# Designing a nanobody against a MerR-type domain

The surface covered by the nanobody lay on an HTH merR-type domain-containing protein from Alphaproteobacteria. It spanned helices and neighbouring loops, mixing hydrophobic side chains with charged ones. All structures and binding outcomes here were computed, not measured, and may be mistaken.

Target sequence: MKIGAVAEALGMPSSTIRYYERVGLIEPIGRVAGRREFDEQSILTLRFLKLAQSAGFALSEIRQLLNIGFGEERQNNDWLVFLQNKRIAVKAQMEDLRHMDEMLKKFEGCNCATLSECMSGSSVK

Starting nanobody: QVQLQESGGGLVQAGGSLRLSCAASGGISSIYMMAWFRQAPGKAREFAAGILYSNGKTDYEDSVKGRFTISRDNAKNTMYLQMNSLKPEDTAVYYCAAIDPSSTNLDDFEGAFNYWGKGTQVTVSS

Co-folded model of the target and the binder:
Amino acid sequence: MKIGAVAEALGMPSSTIRYYERVGLIEPIGRVAGRREFDEQSILTLRFLKLAQSAGFALSEIRQLLNIGFGEERQNNDWLVFLQNKRIAVKAQMEDLRHMDEMLKKFEGCNCATLSECMSGSSVK
Amino acid sequence: QVQLQESGGGLVQAGGSLRLSCAASGGISSIYMMAWFRQAPGKAREFAAGILYSNGKTDYEDSVKGRFTISRDNAKNTMYLQMNSLKPEDTAVYYCAAIDPSSTNLDDFEGAFNYWGKGTQVTVSS
């Protein structure tokens, strides 16, 4: 697929895909008439990068995950600790989002004049 | 804190050459990528050339490709930009910049650069 079609399919700007290429996170399979082309494996990698971006992952963390040979056994304890730590961080983000969802539900039912009134629940301060 | 210092700028006639240097100092243990950006008068700053530290892969903006060569000397923590066949359009302040591996800015390439030098002026006369 060409970069423009990939960008549209993923909801990702072509500039972001070029950024990932510049920093060595992806490579196109080649060029046809000077335009970048990407295969299904590159598209799966881009989907992962989009998730990692939204979760606030650092470049070093993404490079480490991309350099893991998923077809090779990993018995390095440092790799497992890294994954466990990232899961803890992601779970903390999920909990924050859950709290925000609960707060928004309160706002849907609130006749409050201000945010402070809604955050205080049934009492006004 | 990482500090970047450019040198090698100056005045040169069209068709001439300059070599820019960027010395890195401070407490950075590794660099993900180093690059040269340039800003012509009245224009936005733009990427010119970059080098990945993991494998030495280089990248160039189309307007400088074939004329500029980026390289590094890891023993001296120094990056170089050899600029050949210079044109008046190359007149700009040239900035050295670096990406720290801890950067979380994954949607804005220029914004991913954590460290910036003060810049060095390159002026190409016609």

Numbering runs sequentially along each chain, without an antibody scheme. The target offered a helical patch at Tyr19, Tyr20, Arg22 and Val23, and another around Gln53, Leu59, Ser60, Ile62 and Arg63. The binder's CDR1 and CDR3 reached both, while CDR2 and the framework formed salt bridges with target Arg22 and Glu27.

Each round made substitutions in the parent sequence, the best binder so far, and was judged against it.

## Round 1: Y32W and S54F

With Y32W and S54F installed, the nanobody was predicted to be a superior binder. In CDR1, Trp32 kept tyrosine's hydrogen bond to the target's Val23 backbone and its packing against Leu59 and Arg63, while trading Val23 packing for Leu25. In CDR2, Ser54 had only grazed target Arg63, whereas Phe54 reached Ile68, plausibly adding hydrophobic burial. Binder Ala112 also met target Tyr19. Both substitutions entered the parent sequence.

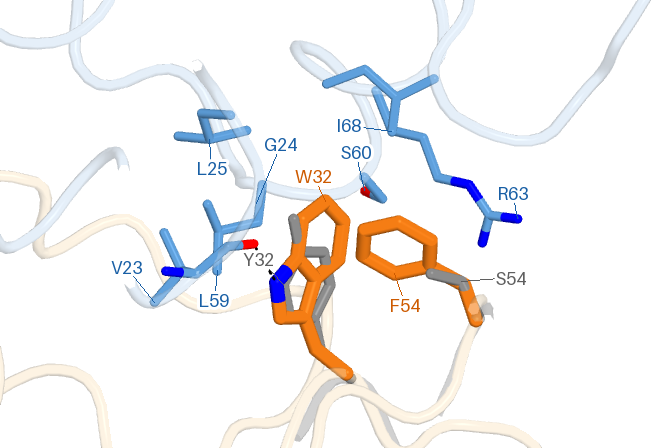
Y32W and S54F near target Val23, Leu25, Arg63 and Ile68, with old side chains gray, new ones orange and target residues blue. These views use one predicted model apiece and draw its polar contacts as dashes; the text follows the consensus of the predictions, so the two can differ.

## Round 2: D100F and N105W

D100F and N105W were evaluated for binding, and the prediction was unfavorable. In CDR3, position 100 still only brushed target Leu59, and position 105 kept its backbone hydrogen bond to target Tyr19. These unchanged contacts did not explain the decline.

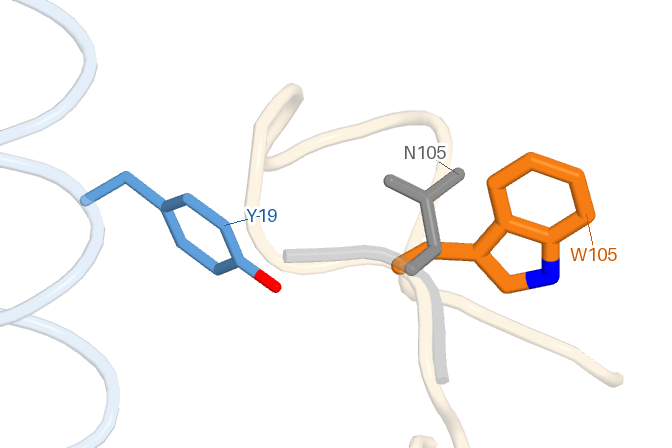
N105W beside target Tyr19.

## Round 3: M33D, L52Y and P101N

For M33D, L52Y and P101N, the computed call was much worse. No reliable binding arrangement emerged. Previously, binder Met33 had skimmed target Arg22 and Val23, Leu52 had rested on Val23, and Pro101 had hydrogen-bonded through its backbone to Leu59 and Ser60. Extra charge or bulk near Val23 may have been responsible.

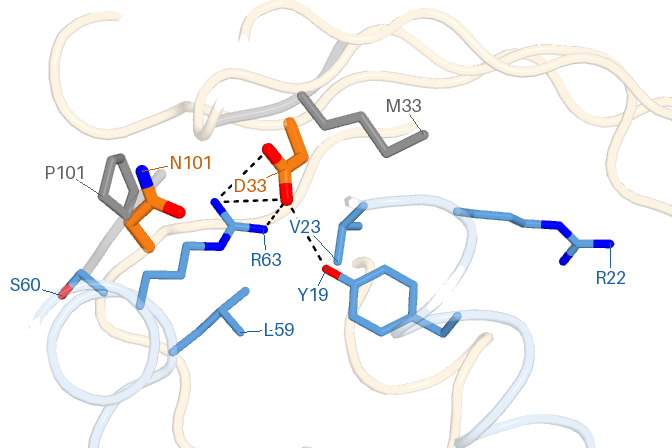
P101N and M33D with target Arg22, Val23, Leu59 and Ser60.

## Round 4: W32L and N105M

With W32L and N105M, the model predicted an inferior binder. Leu32 still lay against target Leu59 and Arg63 but lost Leu25 and the Val23 hydrogen bond, which its side chain cannot donate. That loss was a plausible cause, since Met105 preserved the backbone bond to target Tyr19.

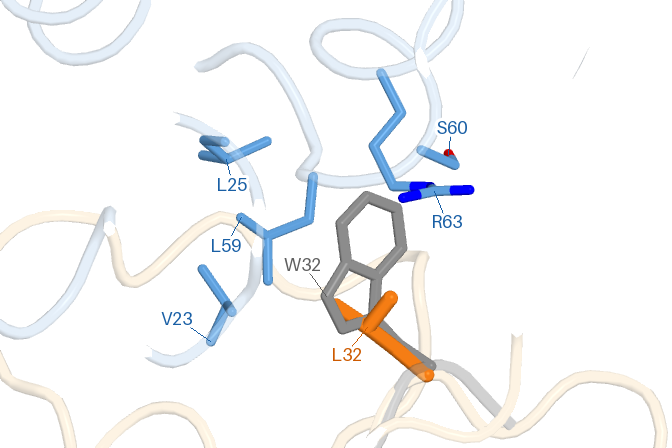
W32L among target Val23, Leu25, Leu59 and Arg63.

## Round 5: L52R and F109K

L52R and F109K drew a strongly unfavorable binding prediction. The complex could not be modelled with confidence. Binder Leu52 and Phe109 had both covered target Val23, with Phe109 also contacting Tyr19 and Arg22. Positive charges probably suited neither the hydrophobic surface nor the nearby arginine.

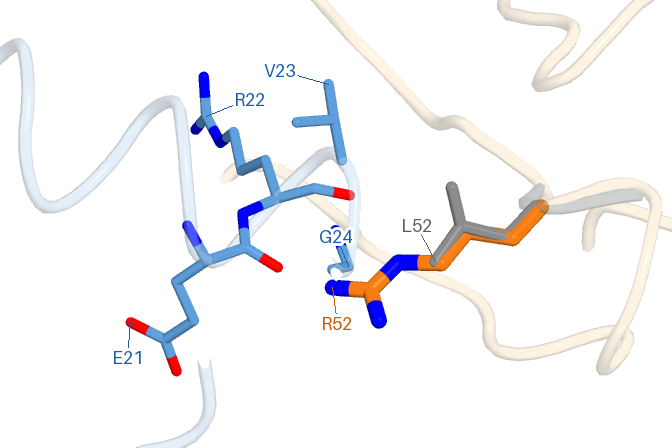
L52R laid onto the parent's pose, near target Arg22 and Val23.

## Round 6: W32G and N105R

The predicted call on W32G and N105R was far worse. Glycine gave up the ring's hydrogen bond and packing, retaining only a faint contact with target Arg63, which likely left a gap. Arg105 kept the backbone bond to target Tyr19, but binder Pro101 and Ala112 lost their packing on Ser60 and Tyr19, respectively.

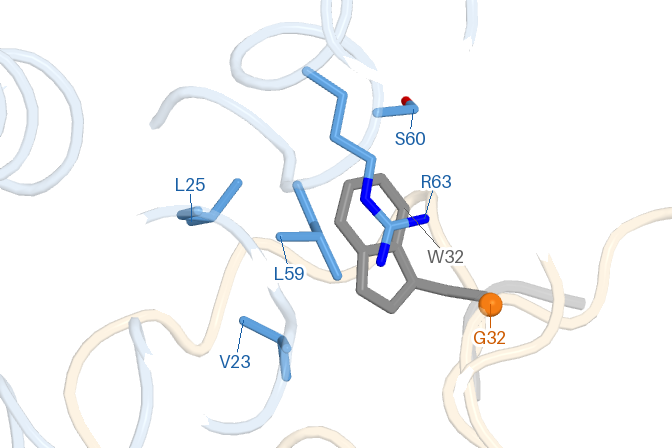
W32G with target Val23, Leu25, Leu59 and Arg63.

## Round 7: D107N and D108S

Installing D107N and D108S gave a binder predicted to be equivalent. In CDR3, Asn107 hydrogen-bonded and packed with target Gln53 as aspartate had, and position 108 stayed marginal to Tyr19. Neither negative charge appeared essential. The parent sequence was retained.

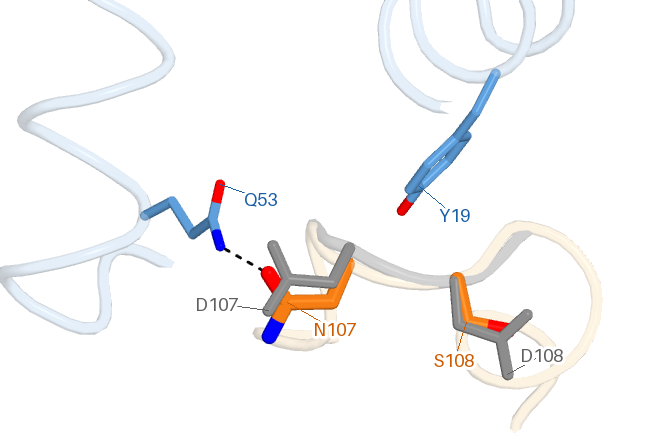
D107N and D108S beside target Gln53 and Tyr19.

## Round 8: T104A, D108F and F109Y

For T104A, D108F and F109Y, the binding forecast was highly unfavorable. No trustworthy pose was found. Binder Thr104 had lain along the target's Gly56–Ala58 loop, Asp108 at the fringe of Tyr19, and Phe109 over Tyr19, Arg22 and Val23. Lost loop packing, added bulk or a buried hydroxyl could each have contributed.

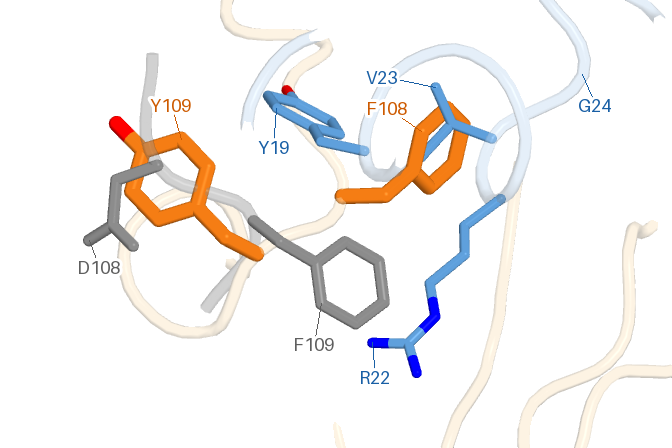
F109Y and D108F laid onto the parent's pose, near target Tyr19, Arg22 and Val23.

## Round 9: W32Y and I99L

W32Y and I99L received a computed call of better. The restored Tyr32 kept the backbone-directed hydrogen bond and again packed against target Val23 instead of Leu25. In CDR3, Leu99 settled onto target Leu59, which isoleucine had scarcely reached, suggesting that its different branching fitted better. Although binder Pro101 lost its packing on target Ser60, the pair was carried forward.

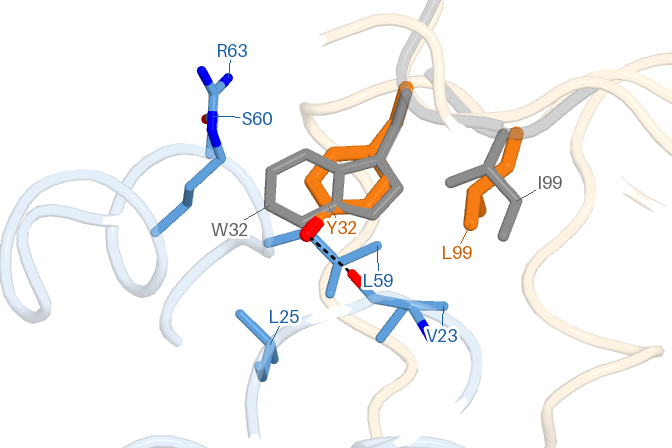
W32Y and I99L with target Val23, Leu25, Leu59 and Arg63.

## Round 10: L52Y, L99F and D107P

With L52Y, L99F and D107P, the nanobody was expected to be a far inferior binder. Its placement was unresolved. Rings may have crowded target Val23 and Leu59, where the leucines had fitted. Proline also removed the side chain that had hydrogen-bonded to target Gln53, and could have distorted CDR3.

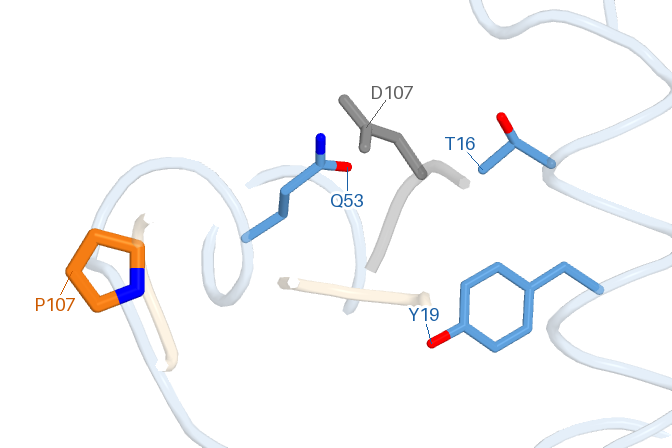
D107P laid onto the parent's pose, near target Thr16, Tyr19 and Gln53.

## Round 11: S103I and F109L

The modelled effect of S103I and F109L on binding was very unfavorable. Ile103 kept its backbone bond to target Leu59 and added packing there, while binder Pro101 regained packing on Ser60. However, Leu109 held target Tyr19 and Arg22 without reaching Val23, and binder Asp107 lost packing against Gln53. These losses may have outweighed the gains.

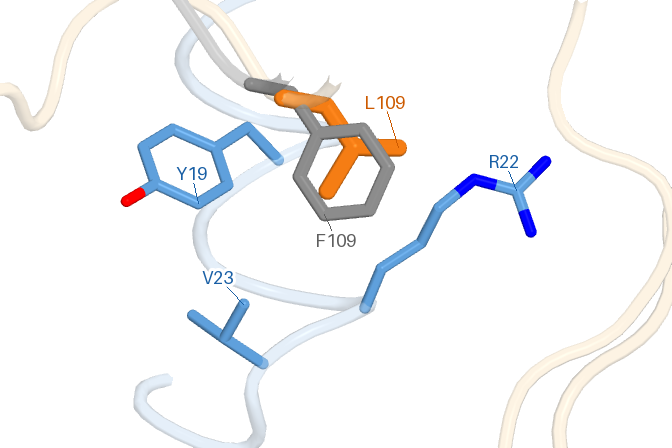
F109L against target Tyr19, Arg22 and Val23.

## Round 12: D59W, T104V and F109W

For D59W, T104V and F109W, the predicted call was much worse. The model gave no dependable complex. The substitutions removed CDR2 Asp59's salt bridge partner role with target Arg22, took away a hydroxyl beside the target's Gly56–Ala58 loop, and enlarged the ring over Tyr19 and Val23. Their effects could not be separated.

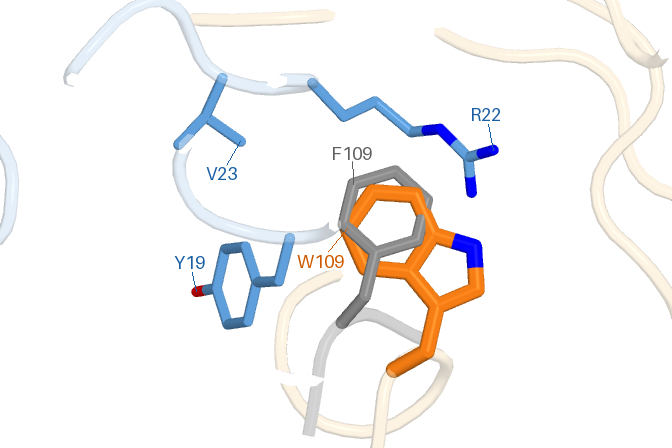
F109W laid onto the parent's pose, near target Tyr19, Arg22 and Val23.

## Round 13: Y32D and L106Y

Y32D with L106Y made a markedly inferior binder in the prediction. No convincing pose remained. Aspartate replaced the ring covering target Val23, Leu59 and Arg63 with a small charged group. Binder Leu106 had nestled among target Tyr20, Gln53, Leu59 and Ile62, where tyrosine was perhaps too large.

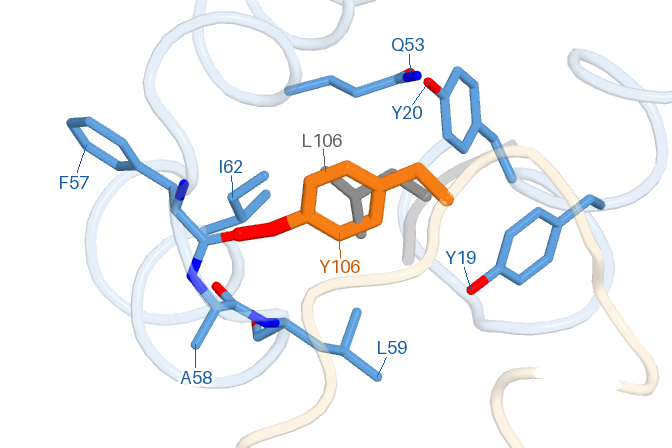
L106Y among target Tyr20, Gln53, Leu59 and Ile62.

## Round 14: S29D and P101A

S29D and P101A were evaluated, and the binding prediction was neutral. CDR1 position 29 made no lasting target contact either way. Ala101 reproduced proline's backbone bonds to target Leu59 and Ser60, suggesting that the ring was dispensable. Neither substitution was kept.

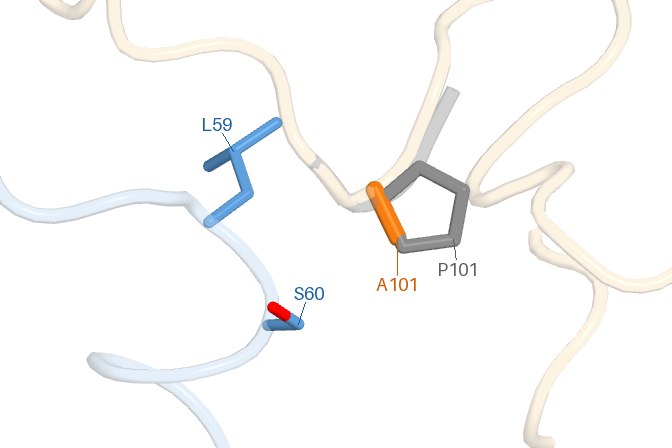
P101A beside target Leu59 and Ser60.

## Round 15: K57R and P101A

The computed call on K57R and P101A was no real difference. In CDR2, Arg57 maintained the salt bridge to target Glu27 and added hydrogen bonds to the Glu21 and Arg22 backbone, without evident benefit. Ala101 again preserved its backbone bonds. The parent sequence stood.

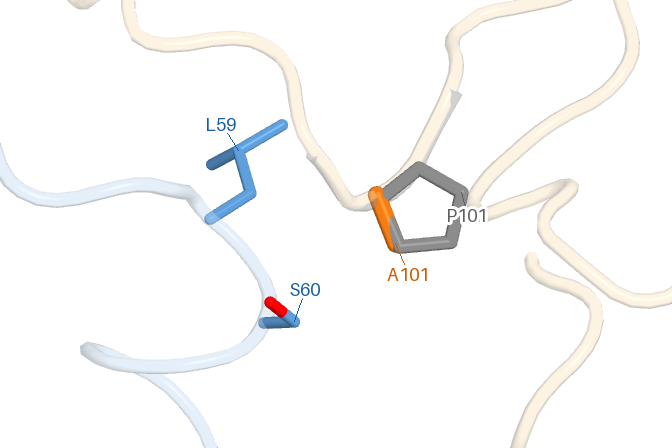
P101A with target Leu59 and Ser60.

## Round 16: S102T and D107I

With S102T and D107I, the binder was expected to be equivalent. Position 102 stayed peripheral to target Ala58. Ile107 lost the hydrogen bond to target Gln53 but still packed there, and its backbone bonded to Thr16, possibly compensating. The pair was not adopted.

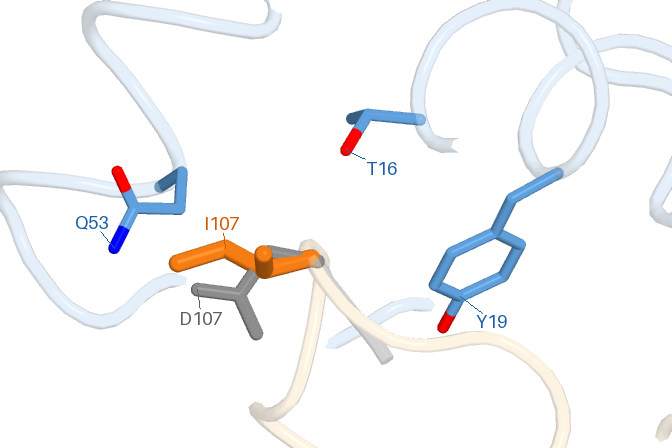
D107I near target Thr16, Tyr19 and Gln53.

## Round 17: P101A, S103T and N114A

P101A, S103T and N114A earned a favorable binding prediction. Thr103 kept serine's backbone bond to target Leu59 and added packing, plausibly through its methyl group. Ala101 stayed bonded to target Ser60 but no longer to Leu59, and position 114 remained without steady contact. No substitution was isolated as the cause, and all three joined the parent sequence.

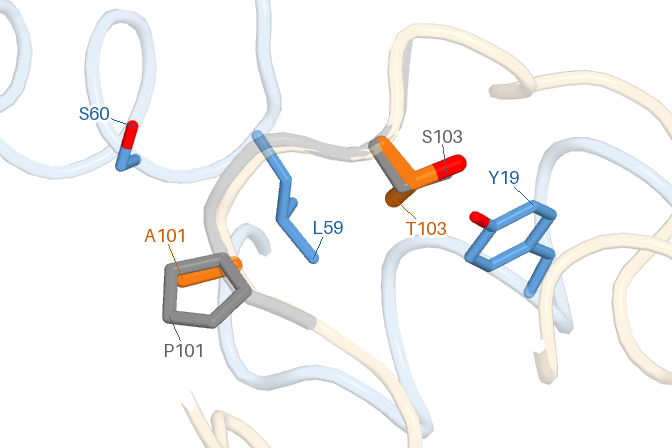
P101A and S103T with target Tyr19, Leu59 and Ser60.

## Round 18: L99A and L106W

For L99A and L106W, the modelled call was far worse. The nanobody could not be reliably positioned. Alanine was probably too short to replace leucine against target Leu59, while tryptophan may have overfilled the space among target Tyr20, Gln53, Leu59 and Ile62.

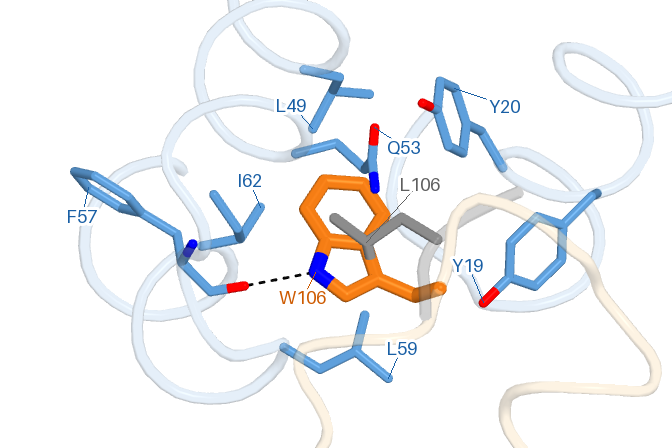
L106W among target Tyr20, Gln53, Leu59 and Ile62.

## What the predictions favored

The best design came from round 17 and differed from the start by S54F, I99L, P101A, S103T and N114A. It was predicted to bind far better than the starting nanobody, with moderate confidence in its interface.

Final sequence: QVQLQESGGGLVQAGGSLRLSCAASGGISSIYMMAWFRQAPGKAREFAAGILYFNGKTDYEDSVKGRFTISRDNAKNTMYLQMNSLKPEDTAVYYCAALDASTTNLDDFEGAFAYWGKGTQVTVSS

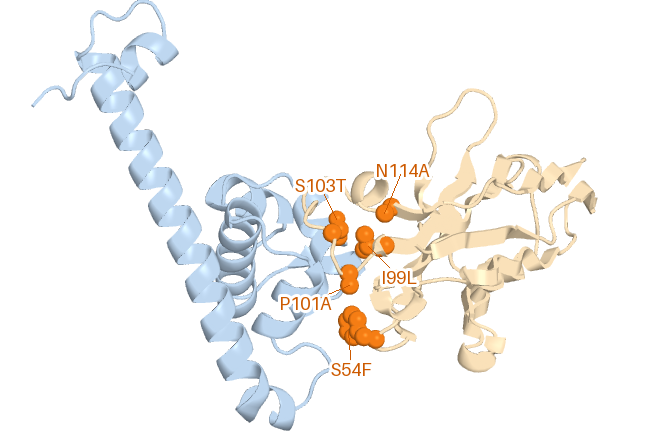
The final complex, with the target pale blue, the binder pale orange and side chains differing from the start as orange spheres.

The predictions favored closely fitted hydrophobic side chains around target Val23 and Leu59: binder Leu52, Leu99, Leu106 and Phe109, with Thr103 adding packing and Phe54 extending to target Ile68. Binder position 32 suited an aromatic ring able to donate a hydrogen bond.

Around that core, the favored design kept binder Asp59 and Glu61 opposite target Arg22, and a positive residue at 57 opposite Glu27. CDR3 bonded through its backbone at 101, 103, 105 and 106, while 107 tolerated both polar and hydrophobic side chains.

Because substitutions always came in groups, individual blame remained uncertain. Still, the predictions argued against shrinking binder position 32, putting larger rings at 52, 99 or 106, replacing Phe109, or introducing charge onto the hydrophobic patches.